# Side-chain substitutions in a minibinder against an NlpC/P60 domain

The target is an NlpC/P60 domain-containing protein.

Target sequence: MTSDDVNRYIGLAWQFGARGPGAYDCWGLLRECREHYFGGGIPDTVFGEQARALYAEKMRTGGWEIVMQPEHGDGVLLRAGNDPHVGIYLDLDGGGVLHAMEGRGVIFSPMRALVTMGFSQPTFYRIHA

Starting binder sequence: SWEEEEVREFESIDIEGLSEKERAVNLVDVAIFIGFLSKEIYDLEKEGGEEAEEAIRRVEEIRRRASEVFRKLQ

A model of the two together, with the target as the first chain:
Amino acid sequence: MTSDDVNRYIGLAWQFGARGPGAYDCWGLLRECREHYFGGGIPDTVFGEQARALYAEKMRTGGWEIVMQPEHGDGVLLRAGNDPHVGIYLDLDGGGVLHAMEGRGVIFSPMRALVTMGFSQPTFYRIHA
Amino acid sequence: SWEEEEVREFESIDIEGLSEKERAVNLVDVAIFIGFLSKEIYDLEKEGGEEAEEAIRRVEEIRRRASEVFRKLQ
């Protein structure tokens, strides 16, 4: 995923539960980037038994691992409130997180900017396809 | 429902007994579960209808319970 690819997402709207193409929530953007640039690993959800099957197949069977050093395409859990905020780590511009924020839309935040935004303790996780 | 079973497992976590690594794993796990539930709600809202509205209320309550676990794990 290149800077040109990132620029296609910058400024798109945030919307609860949205998975694109015109709007994303934080999970929707992470899944979009994984599916199109990094081989997937975050299943989509549908109502009922399909949701159970997708969840069980990908997430309960060890679909990721905690990592101390982020790499291009890793998931990032950001801690800044009662609800989880997530994004994707990209090794662009010295490293940063592409994420969809309520009230801001899709932005790219260099690692240093995350601290000033109140995201001082990110957790990085490697998602397996 | 599987959502109810899953949130009950998260609610049963002995948070005081977790190592830092175990806490981080559980934070990511419950965050992913919350993301799954948000998509379910979004899809049900697009479907519409009485049955979908009943399911939304159920999933929203489960999501609220999962968010509380996330808060406690932080």

All structures and binding effects here are computed estimates, and none has been tested at the bench.

## Helix 2 and the neighboring helix 1

Step 1 makes S1E and I32V in the starting binder, and predicted affinity falls sharply. Binder I32, on helix 2, lies against the target's W27, M59 and W64, and the shorter valine no longer reaches M59. Position 1 makes no lasting contact either way, so an underfilled hydrophobic patch is the likelier cause, though the substitutions are not separated. The starting design remains the reference, meaning the best design so far, on which each step is built.

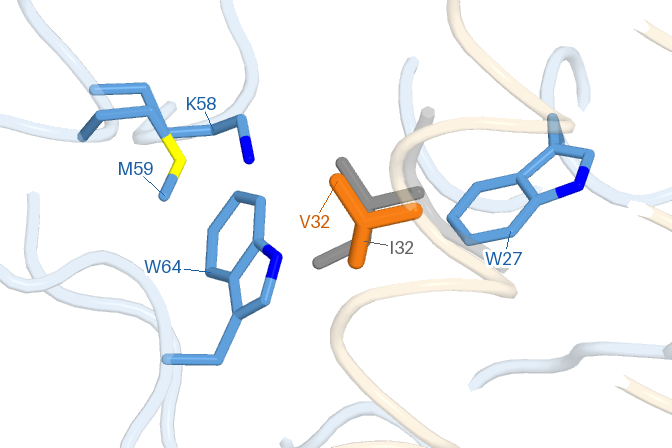
I32V beside target W27, M59 and W64, with the old side chain in gray, the new one in orange and target residues in blue. Each close-up shows one of several predicted models, with close polar atoms joined by dashes; the text counts only contacts that most of the models share.

Step 2 is Y42I, which is predicted to show weaker binding than the reference. The tyrosine on helix 2 covers target loop residues G17 and A18, whereas isoleucine meets F16 and G17. The binder also loses G35's backbone hydrogen bond to target R19, I41's contact with F16 and R63's salt bridge to D83. The ring may help seat this whole region, and it stays.

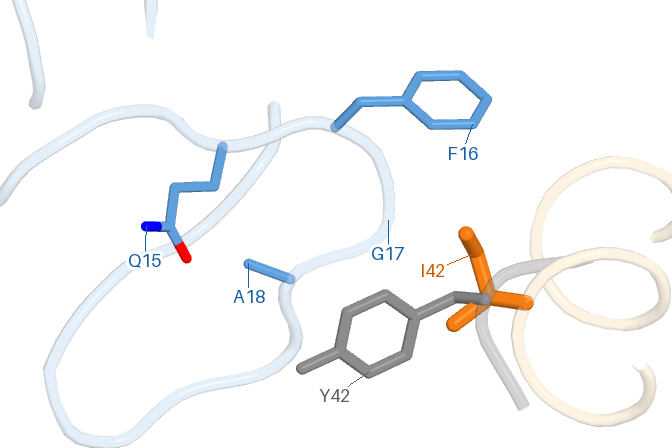
Y42I next to target F16, G17 and A18.

Step 3 combines F10Y and G35W, and this form is predicted to grip the target far less tightly. Beforehand, binder F10 on helix 1 only grazes target Y55, and G35 on helix 2 hydrogen-bonds through its backbone to target R19. The variant cannot be placed reliably, so there are no new contacts to read. Tryptophan may not fit where glycine allows a close approach, but F10Y could contribute too. Neither is kept.

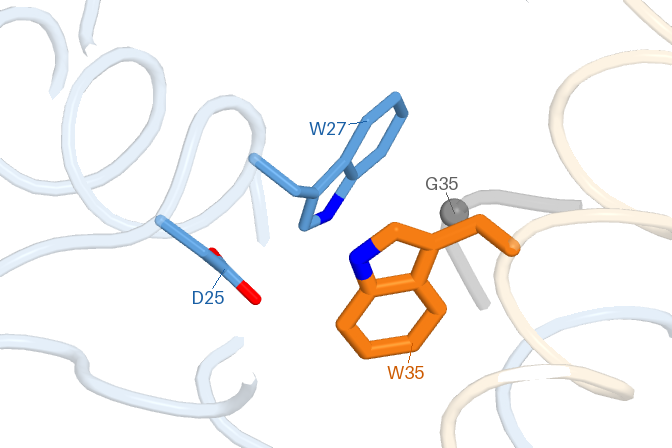
G35W with target D25 and W27.

Step 4 is E6Q, which on this prediction would make binding about the same. Glutamine keeps this helix 1 position against target Y55 but gives up the salt bridge to target R60. That charge pair seems to add little, and the reference is unchanged.

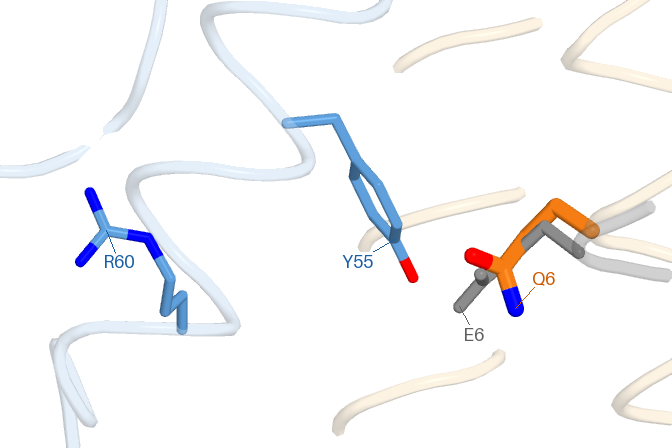
E6Q near target Y55 and R60.

Step 5 pairs E6V with A24E, and modeled affinity rises relative to the reference. Binder A24, on helix 2, only brushes target I66, R79 and T123, while glutamate reaches far enough to form a salt bridge with R79 and a hydrogen bond with T123. Binder V6 still meets target Y55, E9 takes over the bridge to target R60, and L27 gains contact with target R79. The gain cannot be assigned to either substitution alone, and both enter the reference.

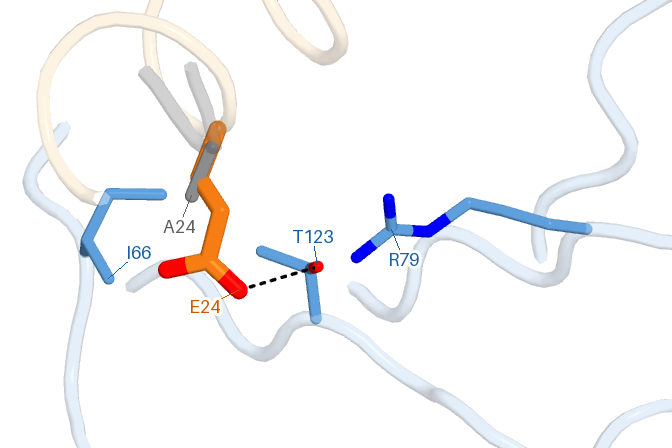
A24E among target I66, R79 and T123.

## Around the target's W27, Y55 and W64

Step 6 is D29F, expected to show much weaker binding than the reference. The aspartate on helix 2 rests against target W64, and phenylalanine instead contacts Y55, A56 and M59. Binder W2 and V6 both lose target Y55, V6 moves to target R52, and E9 loses its bridge to R60. The new ring appears to compete with the binder's own helix 1 for the same surface, and D29 stays.

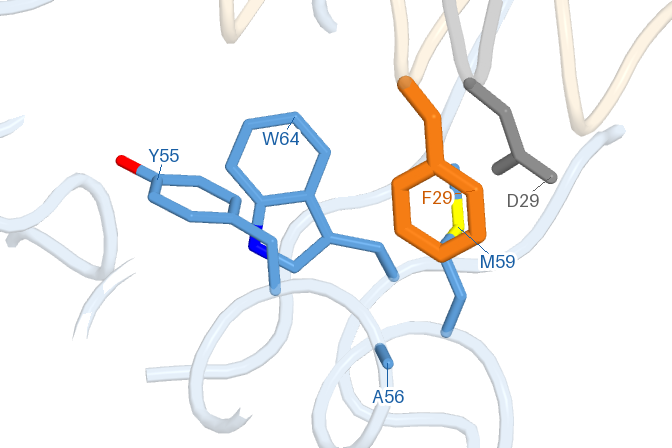
D29F with target Y55, A56, M59 and W64.

Step 7 makes G35Q and R63E, giving a binder that is predicted to hold the target less tightly. Glutamine adds contact with target W27, but position 63, on helix 3, lets go of target F16. Other contacts shuffle, and the hydrogen bonds from binder E24 to target T123 and from binder S67 to target D83 disappear. Crowding at 35 or the lost arginine could be responsible, and both substitutions are dropped.

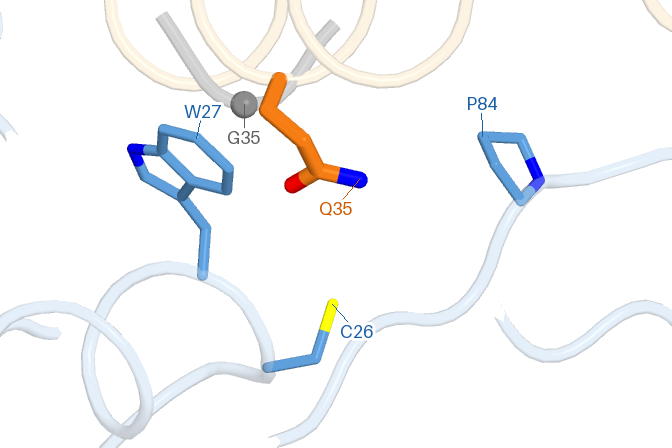
G35Q beside target C26, W27 and P84.

Step 8 brings D29E and D43L, which on this prediction would make binding weaker. Binder E29 keeps target W64 and adds a salt bridge to R60 and a backbone hydrogen bond with Y55. Further along helix 2, L43 settles against target F47, which aspartate hardly reached. Against these gains, binder V6 loses target Y55, and binder K39 ends up close to the similarly charged target R19. Those costs may outweigh the new contacts, and the pair is discarded.

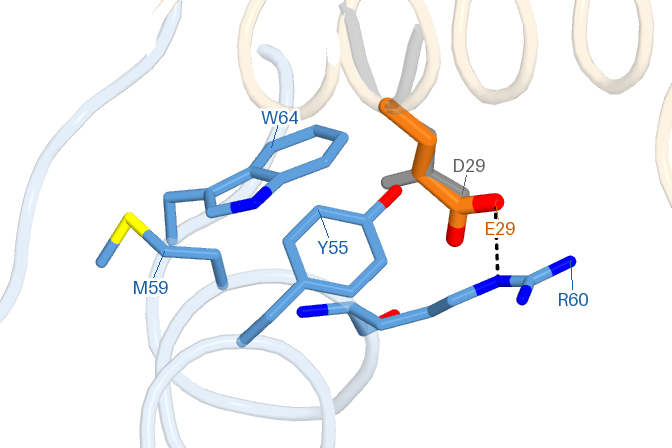
D29E with target Y55, R60 and W64.

Step 9 is V6E with R71K, and computed affinity falls. The restored glutamate hydrogen-bonds to target Y55, which valine simply leaned on, and bridges to R60. On helix 3, lysine keeps only a trace of arginine's contact with target N82. With gains at one site and a loss at the other, the contacts do not settle the cause. The reference keeps V6 and R71.

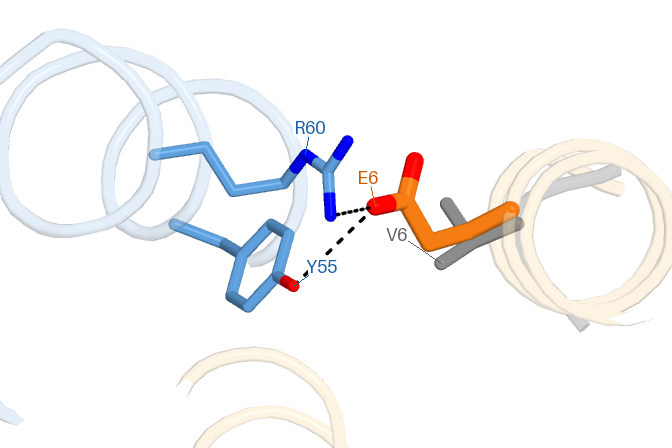
V6E near target Y55 and R60.

Step 10 is I34V, which is expected to bind on par with the reference. Both side chains touch target P84 from helix 2, and binder F36 picks up target W27. Isoleucine's extra carbon looks dispensable here, but without a gain the substitution is not carried forward.

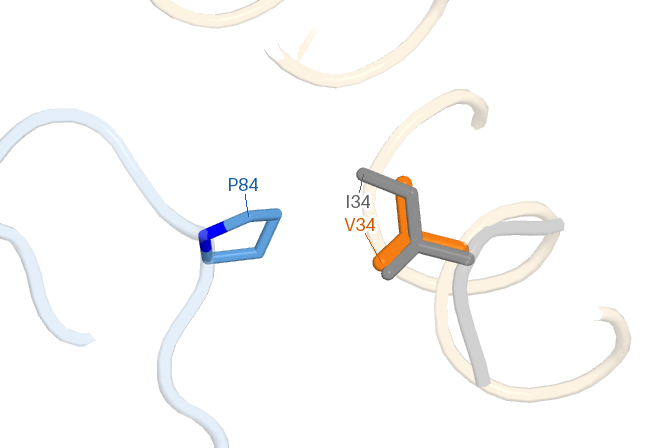
I34V against target P84.

Step 11 is I32M, and this form is predicted to grip the target more tightly. In the reference, isoleucine contacts target W27, Y55, M59 and W64. Methionine keeps M59 and reaches target L30, I42 and Y125. Binder I34 and F36 gain target W27 and A51 respectively, although S67 loses its hydrogen bond to target D83.

A long, flexible, unbranched side chain probably gets deeper into this hydrophobic pocket, which also fits the poor showing of the variant with valine. M32 joins the reference.

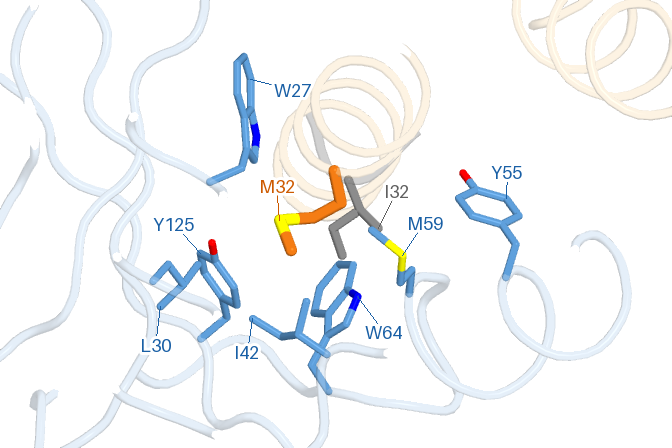
I32M among target W27, L30, I42, M59, W64 and Y125.

## The target's F16 loop and nearby arginines

Step 12 is I41E, which on this prediction would make little difference to binding. Glutamate still lies against target F16, presumably through the nonpolar part of its side chain, and binder S38 gains a hydrogen bond to target D25. This helix 2 position appears to tolerate a charge, but I41 is retained.

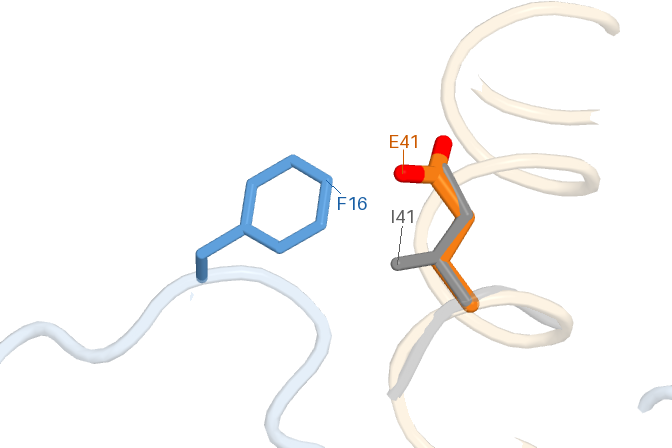
I41E beside target F16.

Step 13 is K39E, and predicted affinity rises. The lysine on helix 2 pairs with target D44 and touches T45, but it also lies against the positively charged R19. Glutamate keeps the R19 and T45 contacts and exchanges the D44 pairing for a salt bridge to target R31 and a hydrogen bond to W27. An acid plausibly suits a site lined by arginines and an indole NH.

Elsewhere, binder D43 and D29 gain salt bridges to target R19 and R60 respectively, while the backbone hydrogen bonds from binder A31 and G35 are lost. E39 becomes part of the reference.

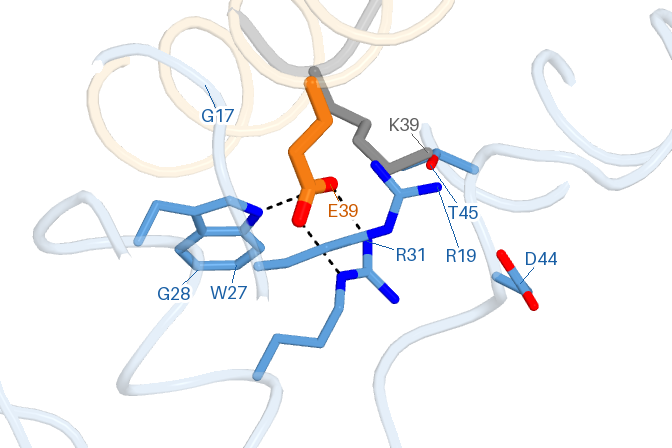
K39E with target R19, W27, R31, D44 and T45.

Step 14 is S38N, expected to bind about as well as the reference. Asparagine sits against target F16 just as serine does, and its amide finds no new partner. S38 stays.

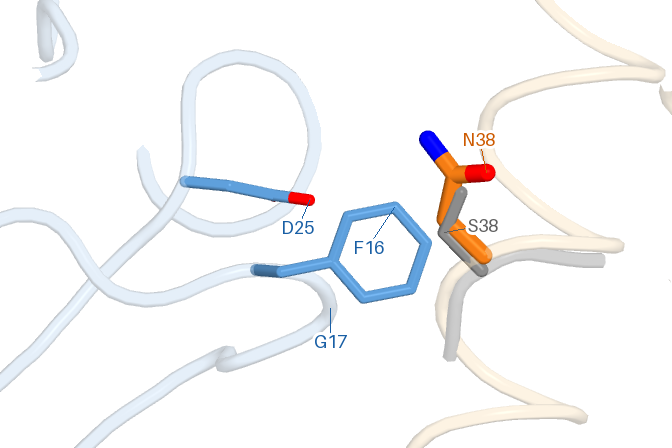
S38N near target F16, G17 and D25.

Step 15 combines E39L and S67A, and the modeled grip on the target loosens. Leucine touches target G17, R19 and T45 but cannot reproduce the salt bridge to R31 or the hydrogen bond to W27. New contacts from binder E40 and D43 to target T45 apparently fail to compensate. Binder S67 only skims target N82 and D83, and alanine loses even that. Losing the carboxylate is the likelier cause, though it is not isolated, and neither substitution is kept.

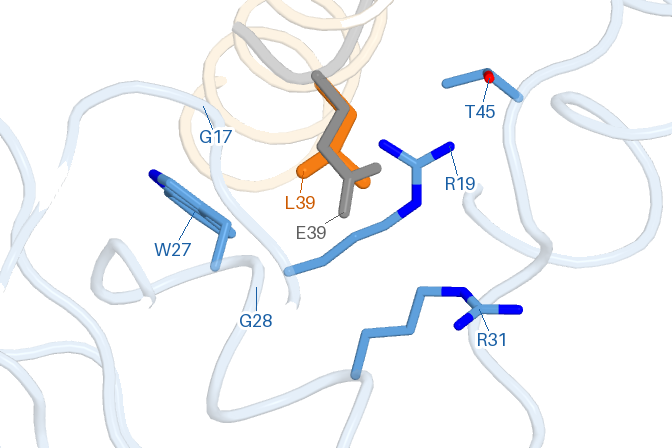
E39L with target G17, R19, W27, R31 and T45.

## The rim and the central pocket

Step 16 is R71K alone, which on this prediction would leave binding about level. Lysine keeps the contact with target N82 but lacks arginine's salt bridge to D83. This points toward V6E as the cost in step 9, with the caveat that the binder has changed since then. R71 remains.

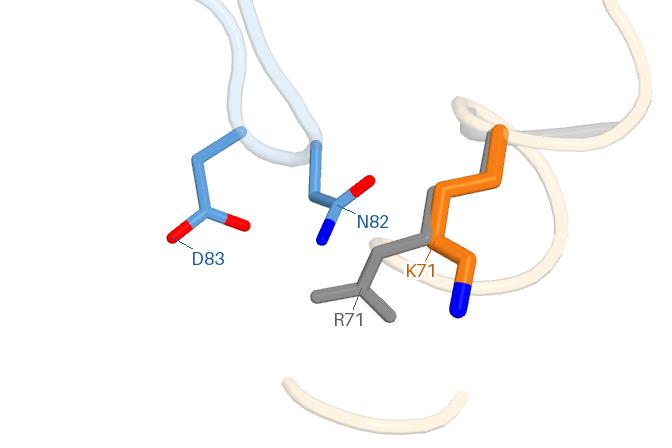
R71K beside target N82 and D83.

Step 17 is M32W, and computed affinity stays roughly level. In the current reference, methionine contacts target W27, M59, W64 and Y125. Tryptophan keeps these and adds I42 and I127. Binder S67 regains its hydrogen bond to target D83, but F10's contact and D29's salt bridge with target R60 are lost. The pocket seems to accept more bulk without a net reward, so M32 stays.

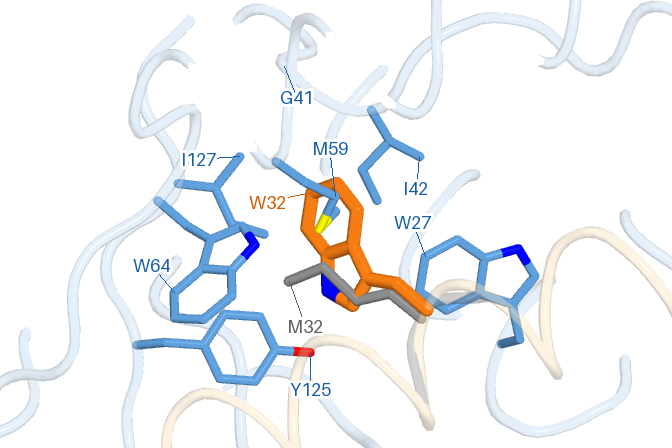
M32W among target W27, I42, M59, W64, Y125 and I127.

Step 18 pairs F10E with E24D, and this variant is expected to match the reference in binding. Binder position 10 loses its contact with target R60, while position 24 trades a hydrogen bond to target T123 for a salt bridge to R79. Both changes may be minor, or they may offset each other. Neither is adopted.

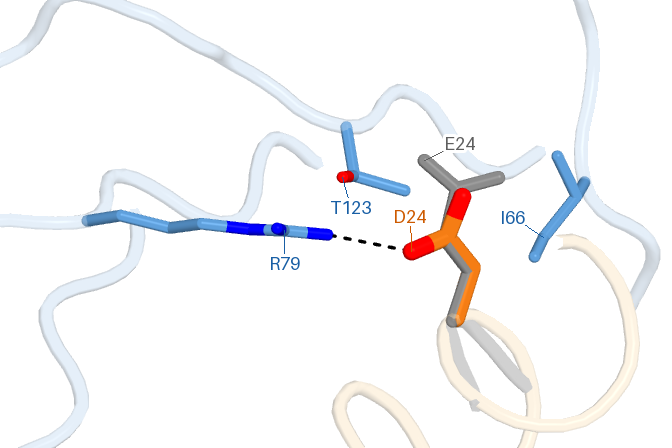
E24D near target I66, R79 and T123.

Step 19 is D43Y, and this form is predicted to hold the target less tightly. Tyrosine lies along target R19 and F47 and hydrogen-bonds to R19, but the aspartate's salt bridge to that arginine is gone. Binder E39 also loses contact with target R19 and T45. The larger, neutral residue probably both removes a useful charge and disturbs its neighbor, and D43 is retained.

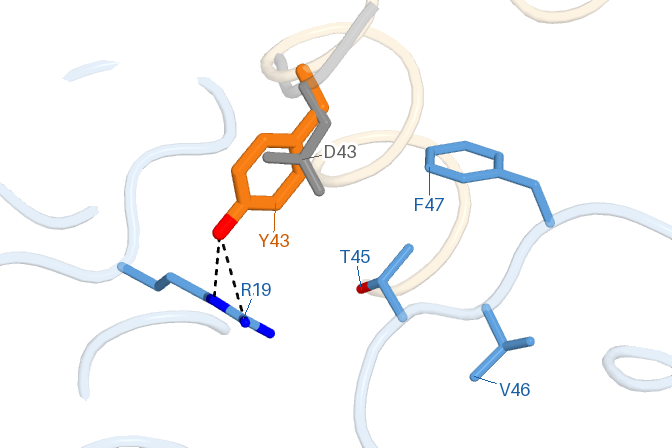
D43Y with target R19, T45 and F47.

## The interface as a whole

The best design overall is the one from step 13, carrying E6V, A24E, I32M and K39E. It is predicted to bind far better than the starting binder, and its interface is modeled with confidence.

Final binder sequence: SWEEEVVREFESIDIEGLSEKEREVNLVDVAMFIGFLSEEIYDLEKEGGEEAEEAIRRVEEIRRRASEVFRKLQ

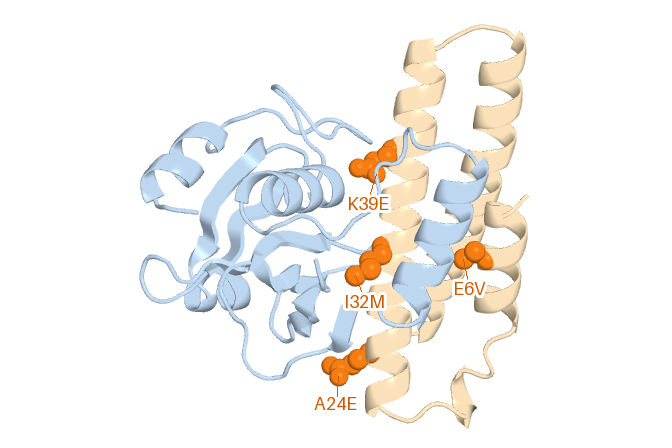
The final complex, with the target in pale blue, the binder in pale orange and the side chains that differ from the start as orange spheres.

The predictions favor a binder anchored by helix 2. Position 32 calls for a long hydrophobic side chain in the pocket formed by target W27, M59, W64 and Y125, with methionine and tryptophan doing about equally well. Acids are favored at binder positions 39 and 43, facing target R31 and R19, and tyrosine is preferred to isoleucine at 42, over target G17 and A18. Valine at 6 and an acid at 24, near target R79 and T123, are supported as a pair. Binder V28, F36 and F70 supply further nonpolar contact but are never varied, while positions 34, 38, 41 and 71 tolerate the single substitutions tried.

The predictions argue against phenylalanine at 29, lysine at 39 and tyrosine at 43. On the weaker evidence of paired substitutions, they also discourage shortening residue 32, putting leucine at 39, or replacing G35 with something larger. Several variants add contacts at the substituted position and still fare worse, so the favored side chain is one that suits its own site and leaves its neighbors well seated.